# Supplementary Note: Side-Chain Swaps in a Minibinder Against a Hikeshi-like Domain

The target is the Hikeshi-like N-terminal domain-containing protein from Pancrustacea, and the sequence used may be one domain of it. The binder is a 64-residue minibinder with two helices that face the target. Structures and outcomes alike are computed by a structure prediction model, and none has been tested by experiment.

Target sequence: MLGIIVSGRLVQTDFQQIYENQFLINVPDADNVNHIVIFLTGAIPFPEGTGGAVYFSWPDPSAPPNWQFLGYISNTKPSAIFKISSLKKNHEFENSNLSIFGVDKISHVAQIGISVEPLTKLLSNLLQLCLL

Starting design: QLSIENLIAILKEYVIAEFEDTGGDEREMLKYFRRFVKAFGVSPEQYKRLLRVFEEVYRELASQ

Backbone model:
Amino acid sequence: MLGIIVSGRLVQTDFQQIYENQFLINVPDADNVNHIVIFLTGAIPFPEGTGGAVYFSWPDPSAPPNWQFLGYISNTKPSAIFKISSLKKNHEFENSNLSIFGVDKISHVAQIGISVEPLTKLLSNLLQLCLL
Amino acid sequence: QLSIENLIAILKEYVIAEFEDTGGDEREMLKYFRRFVKAFGVSPEQYKRLLRVFEEVYRELASQ
Repeated sequence: MLGIIVSGRLVQTDFQQIYENQFLINVPDADNVNHIVIFLTGAIPFPEGTGGAVYFSWPDPSAPPNWQFLGYISNTKPSAIFKISSLKKNHEFENSNLSIFGVDKISHVAQIGISVEPLTKLLSNLLQLCLL
Repeated sequence: QLSIENLIAILKEYVIAEFEDTGGDEREMLKYFRRFVKAFGVSPEQYKRLLRVFEEVYRELASQ
């Protein structure tokens, strides 16, 4: 159903389904990744009236996962490119606690999540961002 | 398989992104173009159209 192109890498299609409407892929060695392309492979479309909300998480072992909405894809917009370079703040280590223990480095495996949702919900979220 | 129109739209954005990342180095840009077309498994006719789009976008970016 879904594929990802990480800039400078081969295509991946191995999204893991983690719930009925949720898909996840890990992107290892993500420190130098600036852009990703998310796309429908054409094998299985989204259910009628739905689209894929695309989320990004940069892991922080000292905090809960924080999922940022990047945008969406749909049957009529089956692909999109997203810039993620400005979303990675972990290169500035807030590691005063970590240096005390001398062991932990922040993991640099980024996560891309796709949630299949009604298009009306996706468009409503985008309008909220534009109006504020 | 994606339509040629969708591939062209992605390629235009992809070339802009990679130009920013490589500083416009021609060898690197051609390497990224070849990886792009391999990733989608394009036909010879699609390849020719995509190559033309790549050259047009690259030339425009390089002239700035």

In the starting pose, the binder lies across a largely hydrophobic strand surface of the target (I5, H35, V37, F39, S79, I81) and the loops beside it. At the binder's N-terminus, the backbone of Q1 hydrogen-bonds to the backbone of target T41, and L2 packs against F39 and P78. Along helix 1, N6 hydrogen-bonds to S79 and touches P78, I10 covers V37 and S79, E13 rests on I81, and A17 sits against H35. Further along, E18 bonds to S7 and D21 to N34. Helix 2 adds Y32 against G8, R35 bonded to the backbone of G8, A39 against V11, and F40 against I5 and F39.

Each variant below is compared with the parent, meaning the best design so far. A variant predicted to bind better becomes the next parent; otherwise the parent stands.

## 1. I10L and R35M

The pair I10L and R35M, when placed in the parent, is predicted to leave binding to the target about where it was. Position 10 is in the middle of helix 1, and position 35 is on helix 2. I10 packs on target V37 and S79; L10 keeps V37 and trades S79 for A80. R35 bonds to the backbone of G8, whereas M35 can only pack, here on R9 and L10. The binder's L2 also loses F39. A plausible reading is that the new hydrophobic contacts roughly offset the lost hydrogen bond, but the pair cannot show what either swap does alone. Neither is carried forward.

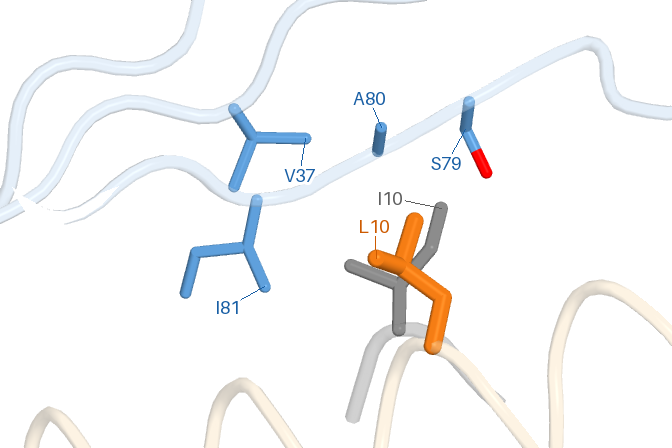
Close-up of I10L, with the old side chain in gray, the new one in orange, and target residues V37, S79, A80 and I81 in blue. Each close-up shows one of several predicted models, with close polar atoms joined by dashes; some don't hold up in repeat predictions, and the text doesn't count them.

## 2. N6R and E13D

Applied to this binder, N6R together with E13D is predicted to be beneficial for binding the target. Both positions are on helix 1. N6 bonds to S79 and packs on P78; R6 keeps P78, adds L40, and bonds to the backbone of L40. E13 only packs on I81, while D13 reaches V37, A80 and I81 and bonds to both S79 and the backbone of A80. Around them, L2 shifts from F39 and P78 to T41, I10 moves from V37 to F39, and Y14 now meets I5. The likely gain is in polar contacts at the edge of a greasy surface, though the credit cannot be divided between the swaps. Both enter the new parent.

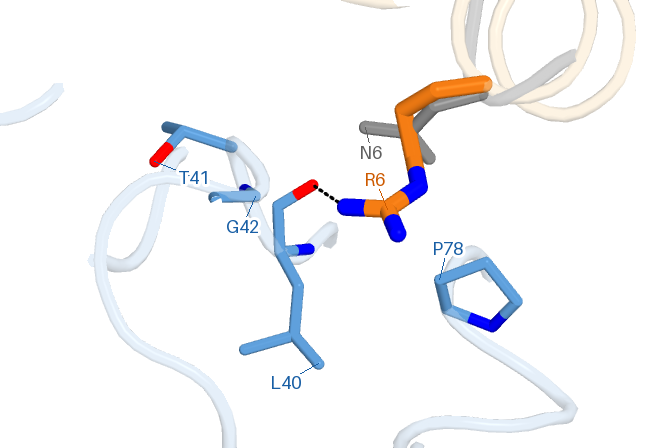
Close-up of N6R, with the old binder laid onto the new pose and target residues L40, T41, G42 and P78 drawn.

## 3. R6M

Basically, R6M is predicted to push binding downward. This swap tests the arginine at position 6 by itself. R6 bonds to the backbone of L40 and packs on L40 and P78. M6 still packs on L40 and picks up G42, but it loses P78 and the hydrogen bond. Elsewhere, the binder's E18 gains a bond to S7, which does not appear to compensate. Methionine is hydrophobic and has no charged group to offer the target backbone, which probably accounts for the loss. The parent keeps R6.

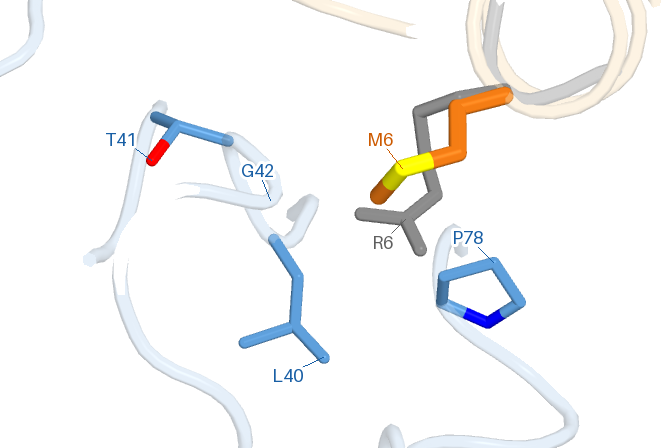
Close-up of R6M, with target residues L40, T41, G42 and P78 drawn.

## 4. I10V

Assessed: I10V; the binder is predicted to outperform the parent. I10 packs on target F39, and so does the smaller V10. The one recorded change lies elsewhere, where the binder's L2 regains contact with F39. A slimmer side chain may leave more room for neighbors around that ring, but the contacts give only thin support for this. V10 is carried forward.

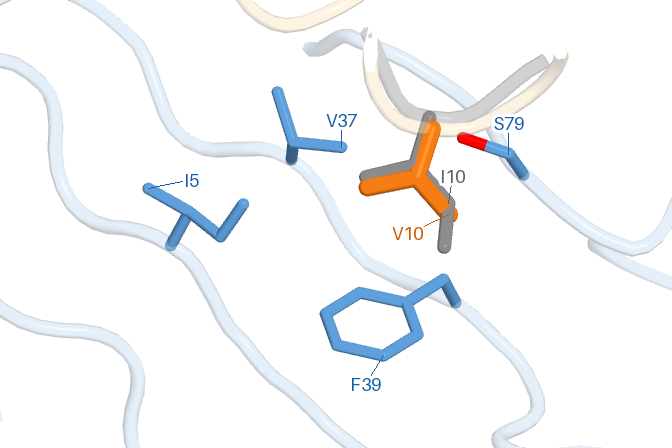
Close-up of I10V, with target residues I5, V37, F39 and S79 drawn.

## 5. F40W

F40W, when placed in the parent, is predicted to shift binding to the target unfavorably. Position 40 is on helix 2, where F40 packs on I5, V11 and F39. W40 keeps V11 and F39 but loses I5. Both side chains are aromatic, so the difference is mainly size, and the bulkier tryptophan seems to suit this pocket less well. The parent keeps F40.

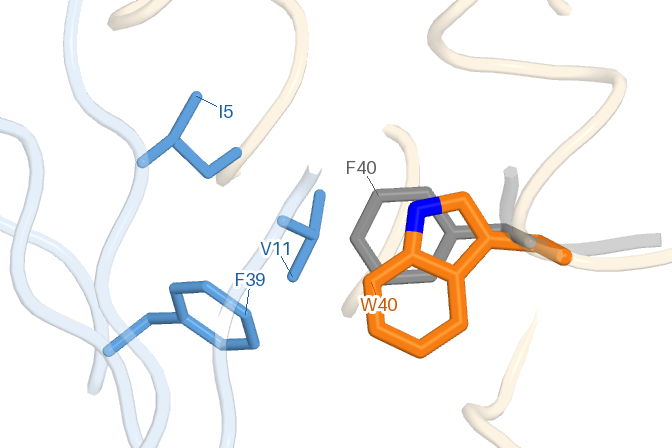
Close-up of F40W, with target residues I5, V11 and F39 drawn.

## 6. D13L

Applied to this binder, D13L is predicted to be strongly detrimental to binding the target. D13 packs on V37, S79, A80 and I81, and bonds to S79 and to the backbone of A80. L13 packs on the same four residues but forms neither hydrogen bond. The binder's E20 gains a salt bridge with target K83, while R6 loses L40 and I16 loses I81. Because the direct packing survives, the missing polar bonds are the likeliest cause: leucine cannot replace them. The parent keeps D13.

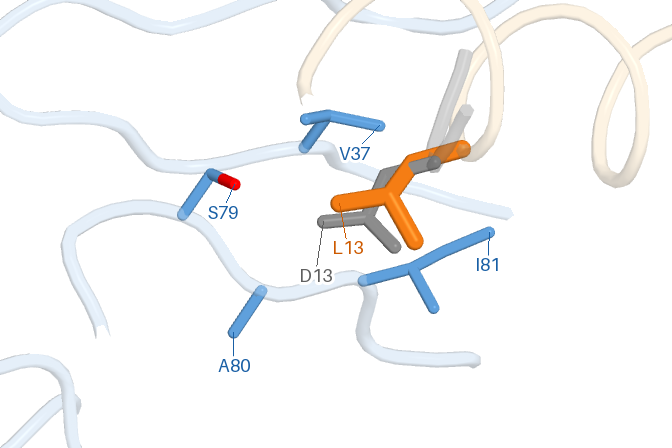
Close-up of D13L, with target residues V37, S79, A80 and I81 drawn.

## 7. L2M

Basically, L2M is predicted to push binding upward. Position 2 is in the loop before helix 1. L2 packs on F39 and T41, and M2 packs on the same two residues. Methionine is also hydrophobic but unbranched and more flexible, which may help it settle against F39; the contact list itself does not explain the gain. M2 joins the parent.

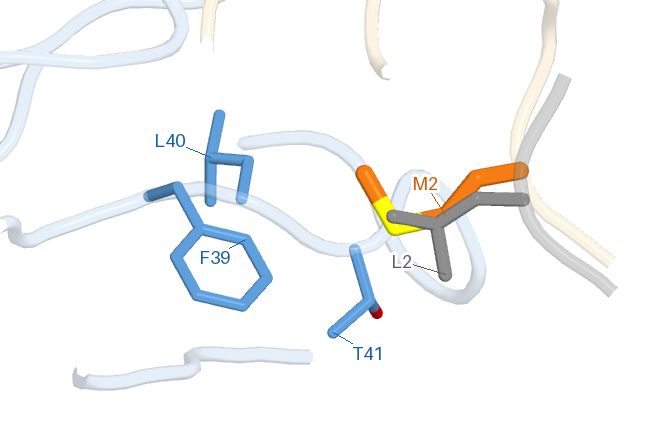
Close-up of L2M, with target residues F39, L40 and T41 drawn.

## 8. A17H

Assessed: A17H; the binder is predicted to underperform the parent by a wide margin. Position 17 is on helix 1, where the small A17 packs against target H35. With H17 the model finds no placement it can trust, so no new contacts can be read. Histidine is much larger than alanine, and crowding is a reasonable guess. The parent keeps A17.

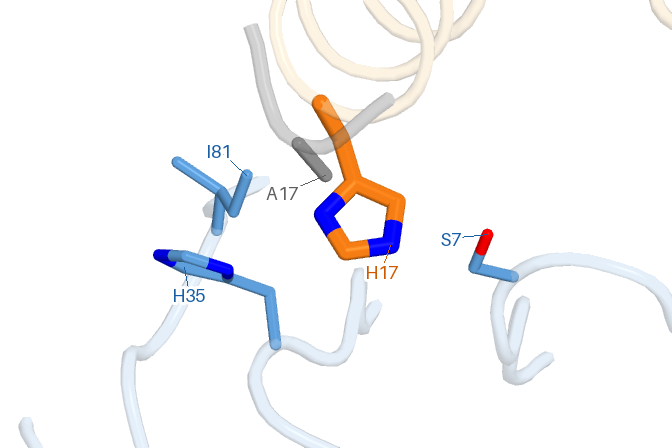
Close-up of A17H, with target residues S7, H35 and I81 drawn.

## 9. V10I, A17F and F36D

The trio V10I, A17F and F36D, when placed in the parent, is predicted to shift binding to the target very unfavorably. In the parent, V10 packs on F39, A17 on H35, and F36, from helix 2, on I5. The variant has no dependable pose, so the fate of these contacts is unknown. F36D puts a negative charge where an aromatic ring had met a hydrophobic residue, and A17F adds considerable bulk. Either could be harmful, but the trio does not separate them. None of the three is kept.

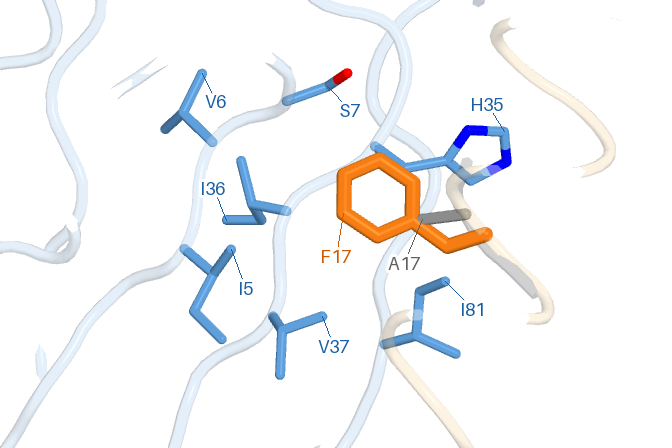
Close-up of A17F, with target residues I5, V6, S7, H35, I36, V37 and I81 drawn.

## 10. A9L, V10L and A17R

Applied to this binder, the combination of A9L, V10L and A17R is predicted to be severely detrimental to binding the target. All three positions are on helix 1. A9 only grazes S79, V10 packs on F39, and A17 packs on H35. Once more the predicted placement is too uncertain to read. Every swap enlarges a side chain, and A17R also adds a positive charge, so crowding is a fair inference, with no single swap to blame. The parent is unchanged.

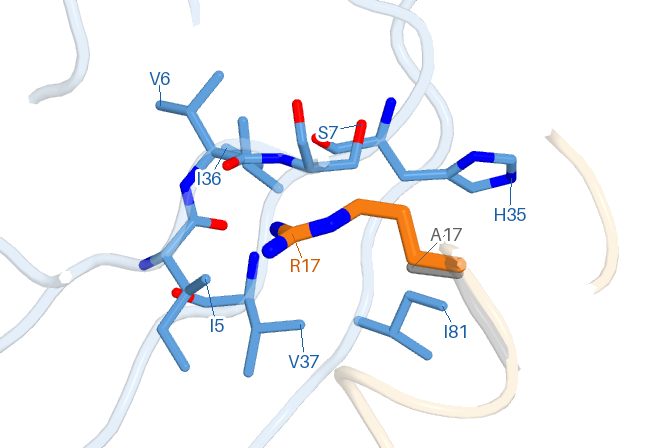
Close-up of A17R, with the variant laid onto the earlier design's pose and target residues I5, V6, S7, H35, I36, V37 and I81 drawn.

## 11. D13I

Basically, D13I is predicted to push binding sharply downward. D13 packs on V37, A80 and I81 while bonding to S79 and the backbone of A80. I13 yields no reliable pose, so its contacts cannot be compared. Isoleucine, like leucine at this position, is hydrophobic and cannot make the aspartate's hydrogen bonds, which probably matters here too. The parent keeps D13.

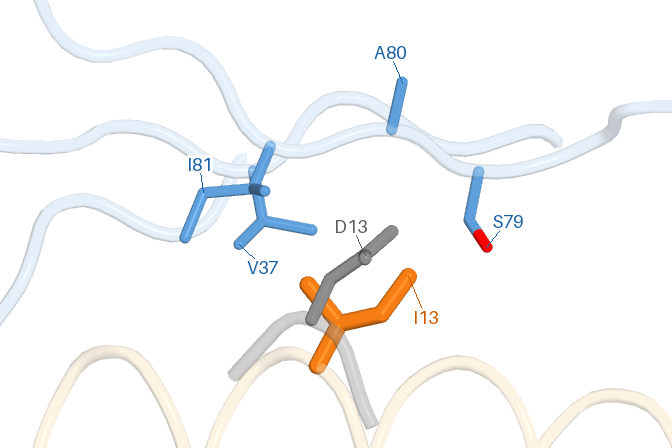
Close-up of D13I, with target residues V37, S79, A80 and I81 drawn.

## 12. E20M, Y32N and A39S

Assessed: E20M, Y32N and A39S together; the binder is predicted to outperform the parent. On helix 1, E20 bonds to and packs on H35, while M20 only packs there. On helix 2, Y32 packs on G8, but N32 is left with faint contact to S7 and G8. Also on helix 2, A39 hardly meets V11, whereas S39 packs on it and bonds to its backbone. Elsewhere, E18 gains a bond to S7, D21 gains packing on S7, and D13 trades A80 for S79 in its packing. R6 loses L40, and A17 loses H35. The serine's new bond may contribute, but the three effects cannot be separated. All three swaps are carried forward.

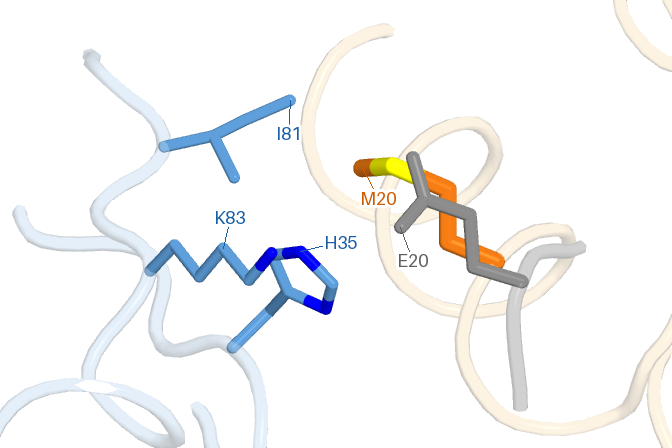
Close-up of E20M, with target residues H35, I81 and K83 drawn.

## 13. D13E and E18K

The pair D13E and E18K, when placed in the parent, is predicted to shift binding to the target very unfavorably. D13 packs on V37, S79 and I81 and bonds to S79 and the A80 backbone; E18, later on helix 1, bonds to and packs on S7. The model gives no trustworthy pose for the variant. D13E lengthens an acid and E18K reverses a charge, so either could disturb the polar contacts, and the pair does not show which does. The parent keeps D13 and E18.

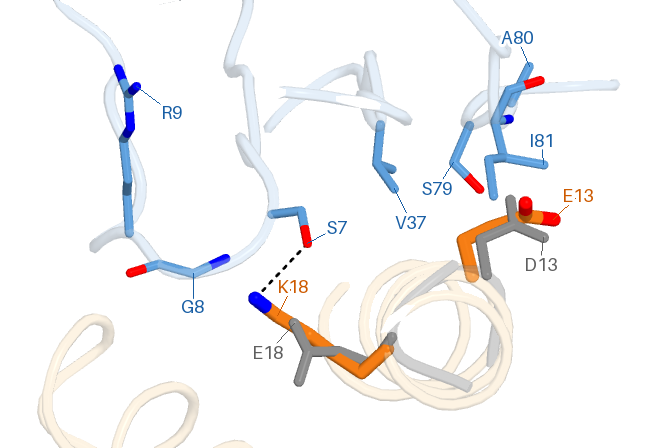
Close-up of D13E and E18K, with target residues S7, G8, R9, V37, S79, A80 and I81 drawn.

## 14. A9S, D21G and F40I

Applied to this binder, A9S, D21G and F40I together are predicted to be highly detrimental to binding the target. S9 grazes S79 just as A9 does. D21, near the end of helix 1, packs on S7 and H35 and bonds to H35; G21 barely reaches S7. On helix 2, F40 packs on V11 and F39, while I40 keeps only V11. In addition, R35 loses R9, and S39 loses both its packing and its bond at V11, though F36 gains V11. The loss of an acid and of an aromatic ring probably both matter, but their shares are unknown. The parent stands.

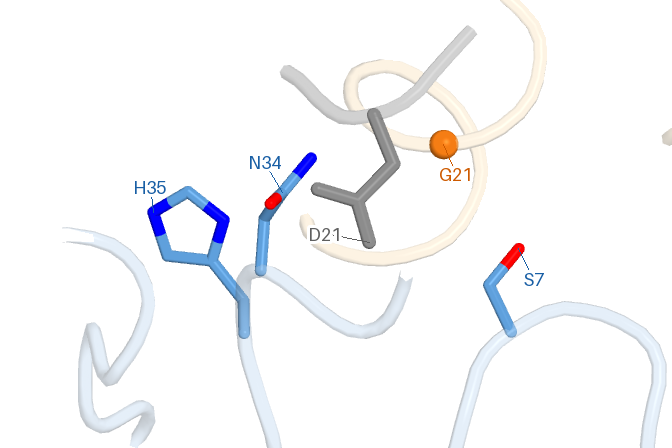
Close-up of D21G, with target residues S7, N34 and H35 drawn.

## 15. M2N

Basically, M2N is predicted to push binding far downward. M2 packs on F39 and T41, but N2 has no lasting contact with the target, and D21 loses S7. Asparagine is short and polar, a poor substitute for methionine beside the aromatic F39, which likely explains the loss. The parent keeps M2.

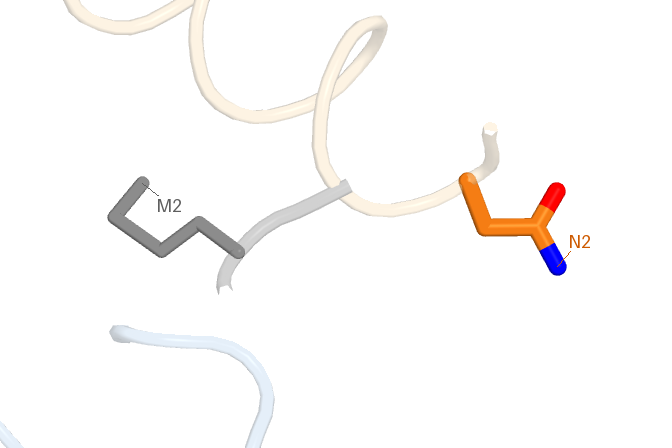
Close-up of M2N, with the old binder laid onto the new pose; no target residue is close enough to be drawn.

## 16. E18D

Assessed: E18D; the binder is predicted to outperform the parent. E18 bonds to and packs on S7, and D18 does the same with a shorter side chain. The differences lie around it: Y14 now packs on S7 and bonds to the backbone of G8, and R6 regains L40. The shorter acid may let helix 1 sit better against the loop, though this is only an inference. D18 is carried forward.

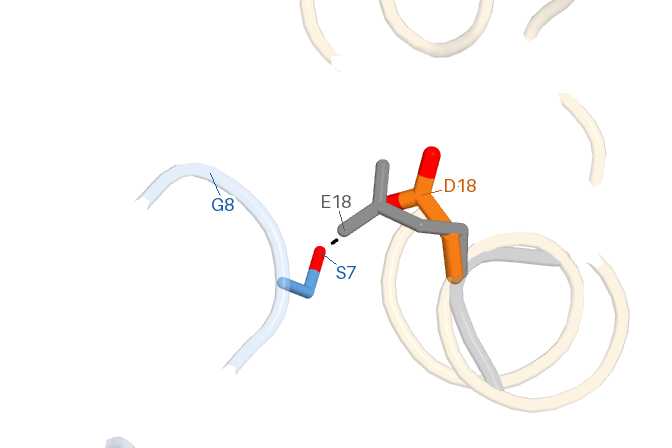
Close-up of E18D, with target residues S7 and G8 drawn.

## The resulting design

The overall best is this last variant, which carries L2M, N6R, I10V, E13D, E18D, E20M, Y32N and A39S. It is predicted to bind far better than the starting design, with a confident interface.

Final design: QMSIERLIAVLKDYVIADFMDTGGDEREMLKNFRRFVKSFGVSPEQYKRLLRVFEEVYRELASQ

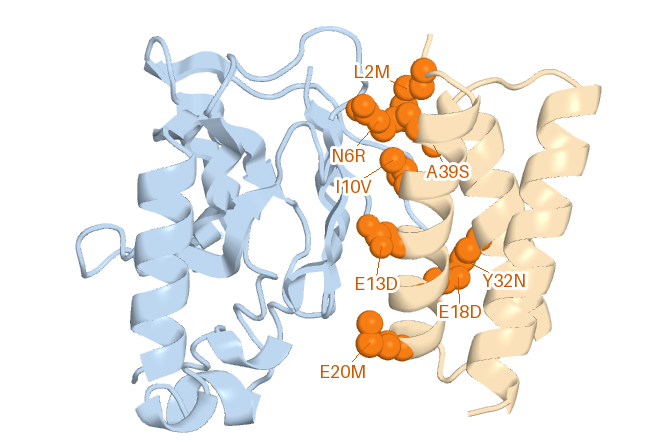
The whole final complex, with the target in pale blue, the binder in pale orange, and the side chains that differ from the start shown as orange spheres.

## What this target wants from a binder

The predictions favor hydrophobic side chains over the strand surface, with well-placed polar groups among them and at the loops. Position 2 calls for a flexible hydrophobic residue against F39 and T41: methionine is preferred to leucine, and asparagine fares badly. Position 10, also on F39, favors valine over isoleucine; leucine there was tried only alongside other swaps. At position 40, phenylalanine is preferred to tryptophan, and isoleucine appears only in a failing trio.

Position 13 gives the clearest polar lesson. Aspartate bonds to S79 and the A80 backbone, and leucine and isoleucine are each predicted to be far worse. Glutamate also looks less suitable, but it was never compared alone. Position 6 favors arginine, which bonds to the L40 backbone, over methionine. Position 18 favors a short acid at S7; lysine there failed only as part of a pair.

Position 17 is best kept small: histidine alone is strongly disfavored, and phenylalanine and arginine both appear in failing combinations. Evidence is weaker for D21 at H35, for S39 at the V11 backbone, and for M20 against H35, since each was tested only with other swaps. R35, which bonds to the G8 backbone, also remains in the final design, but its one replacement came in a neutral pair.

The predictions therefore advise against trading the aspartate at position 13 for greasy bulk, enlarging position 17, or placing a short polar residue against F39.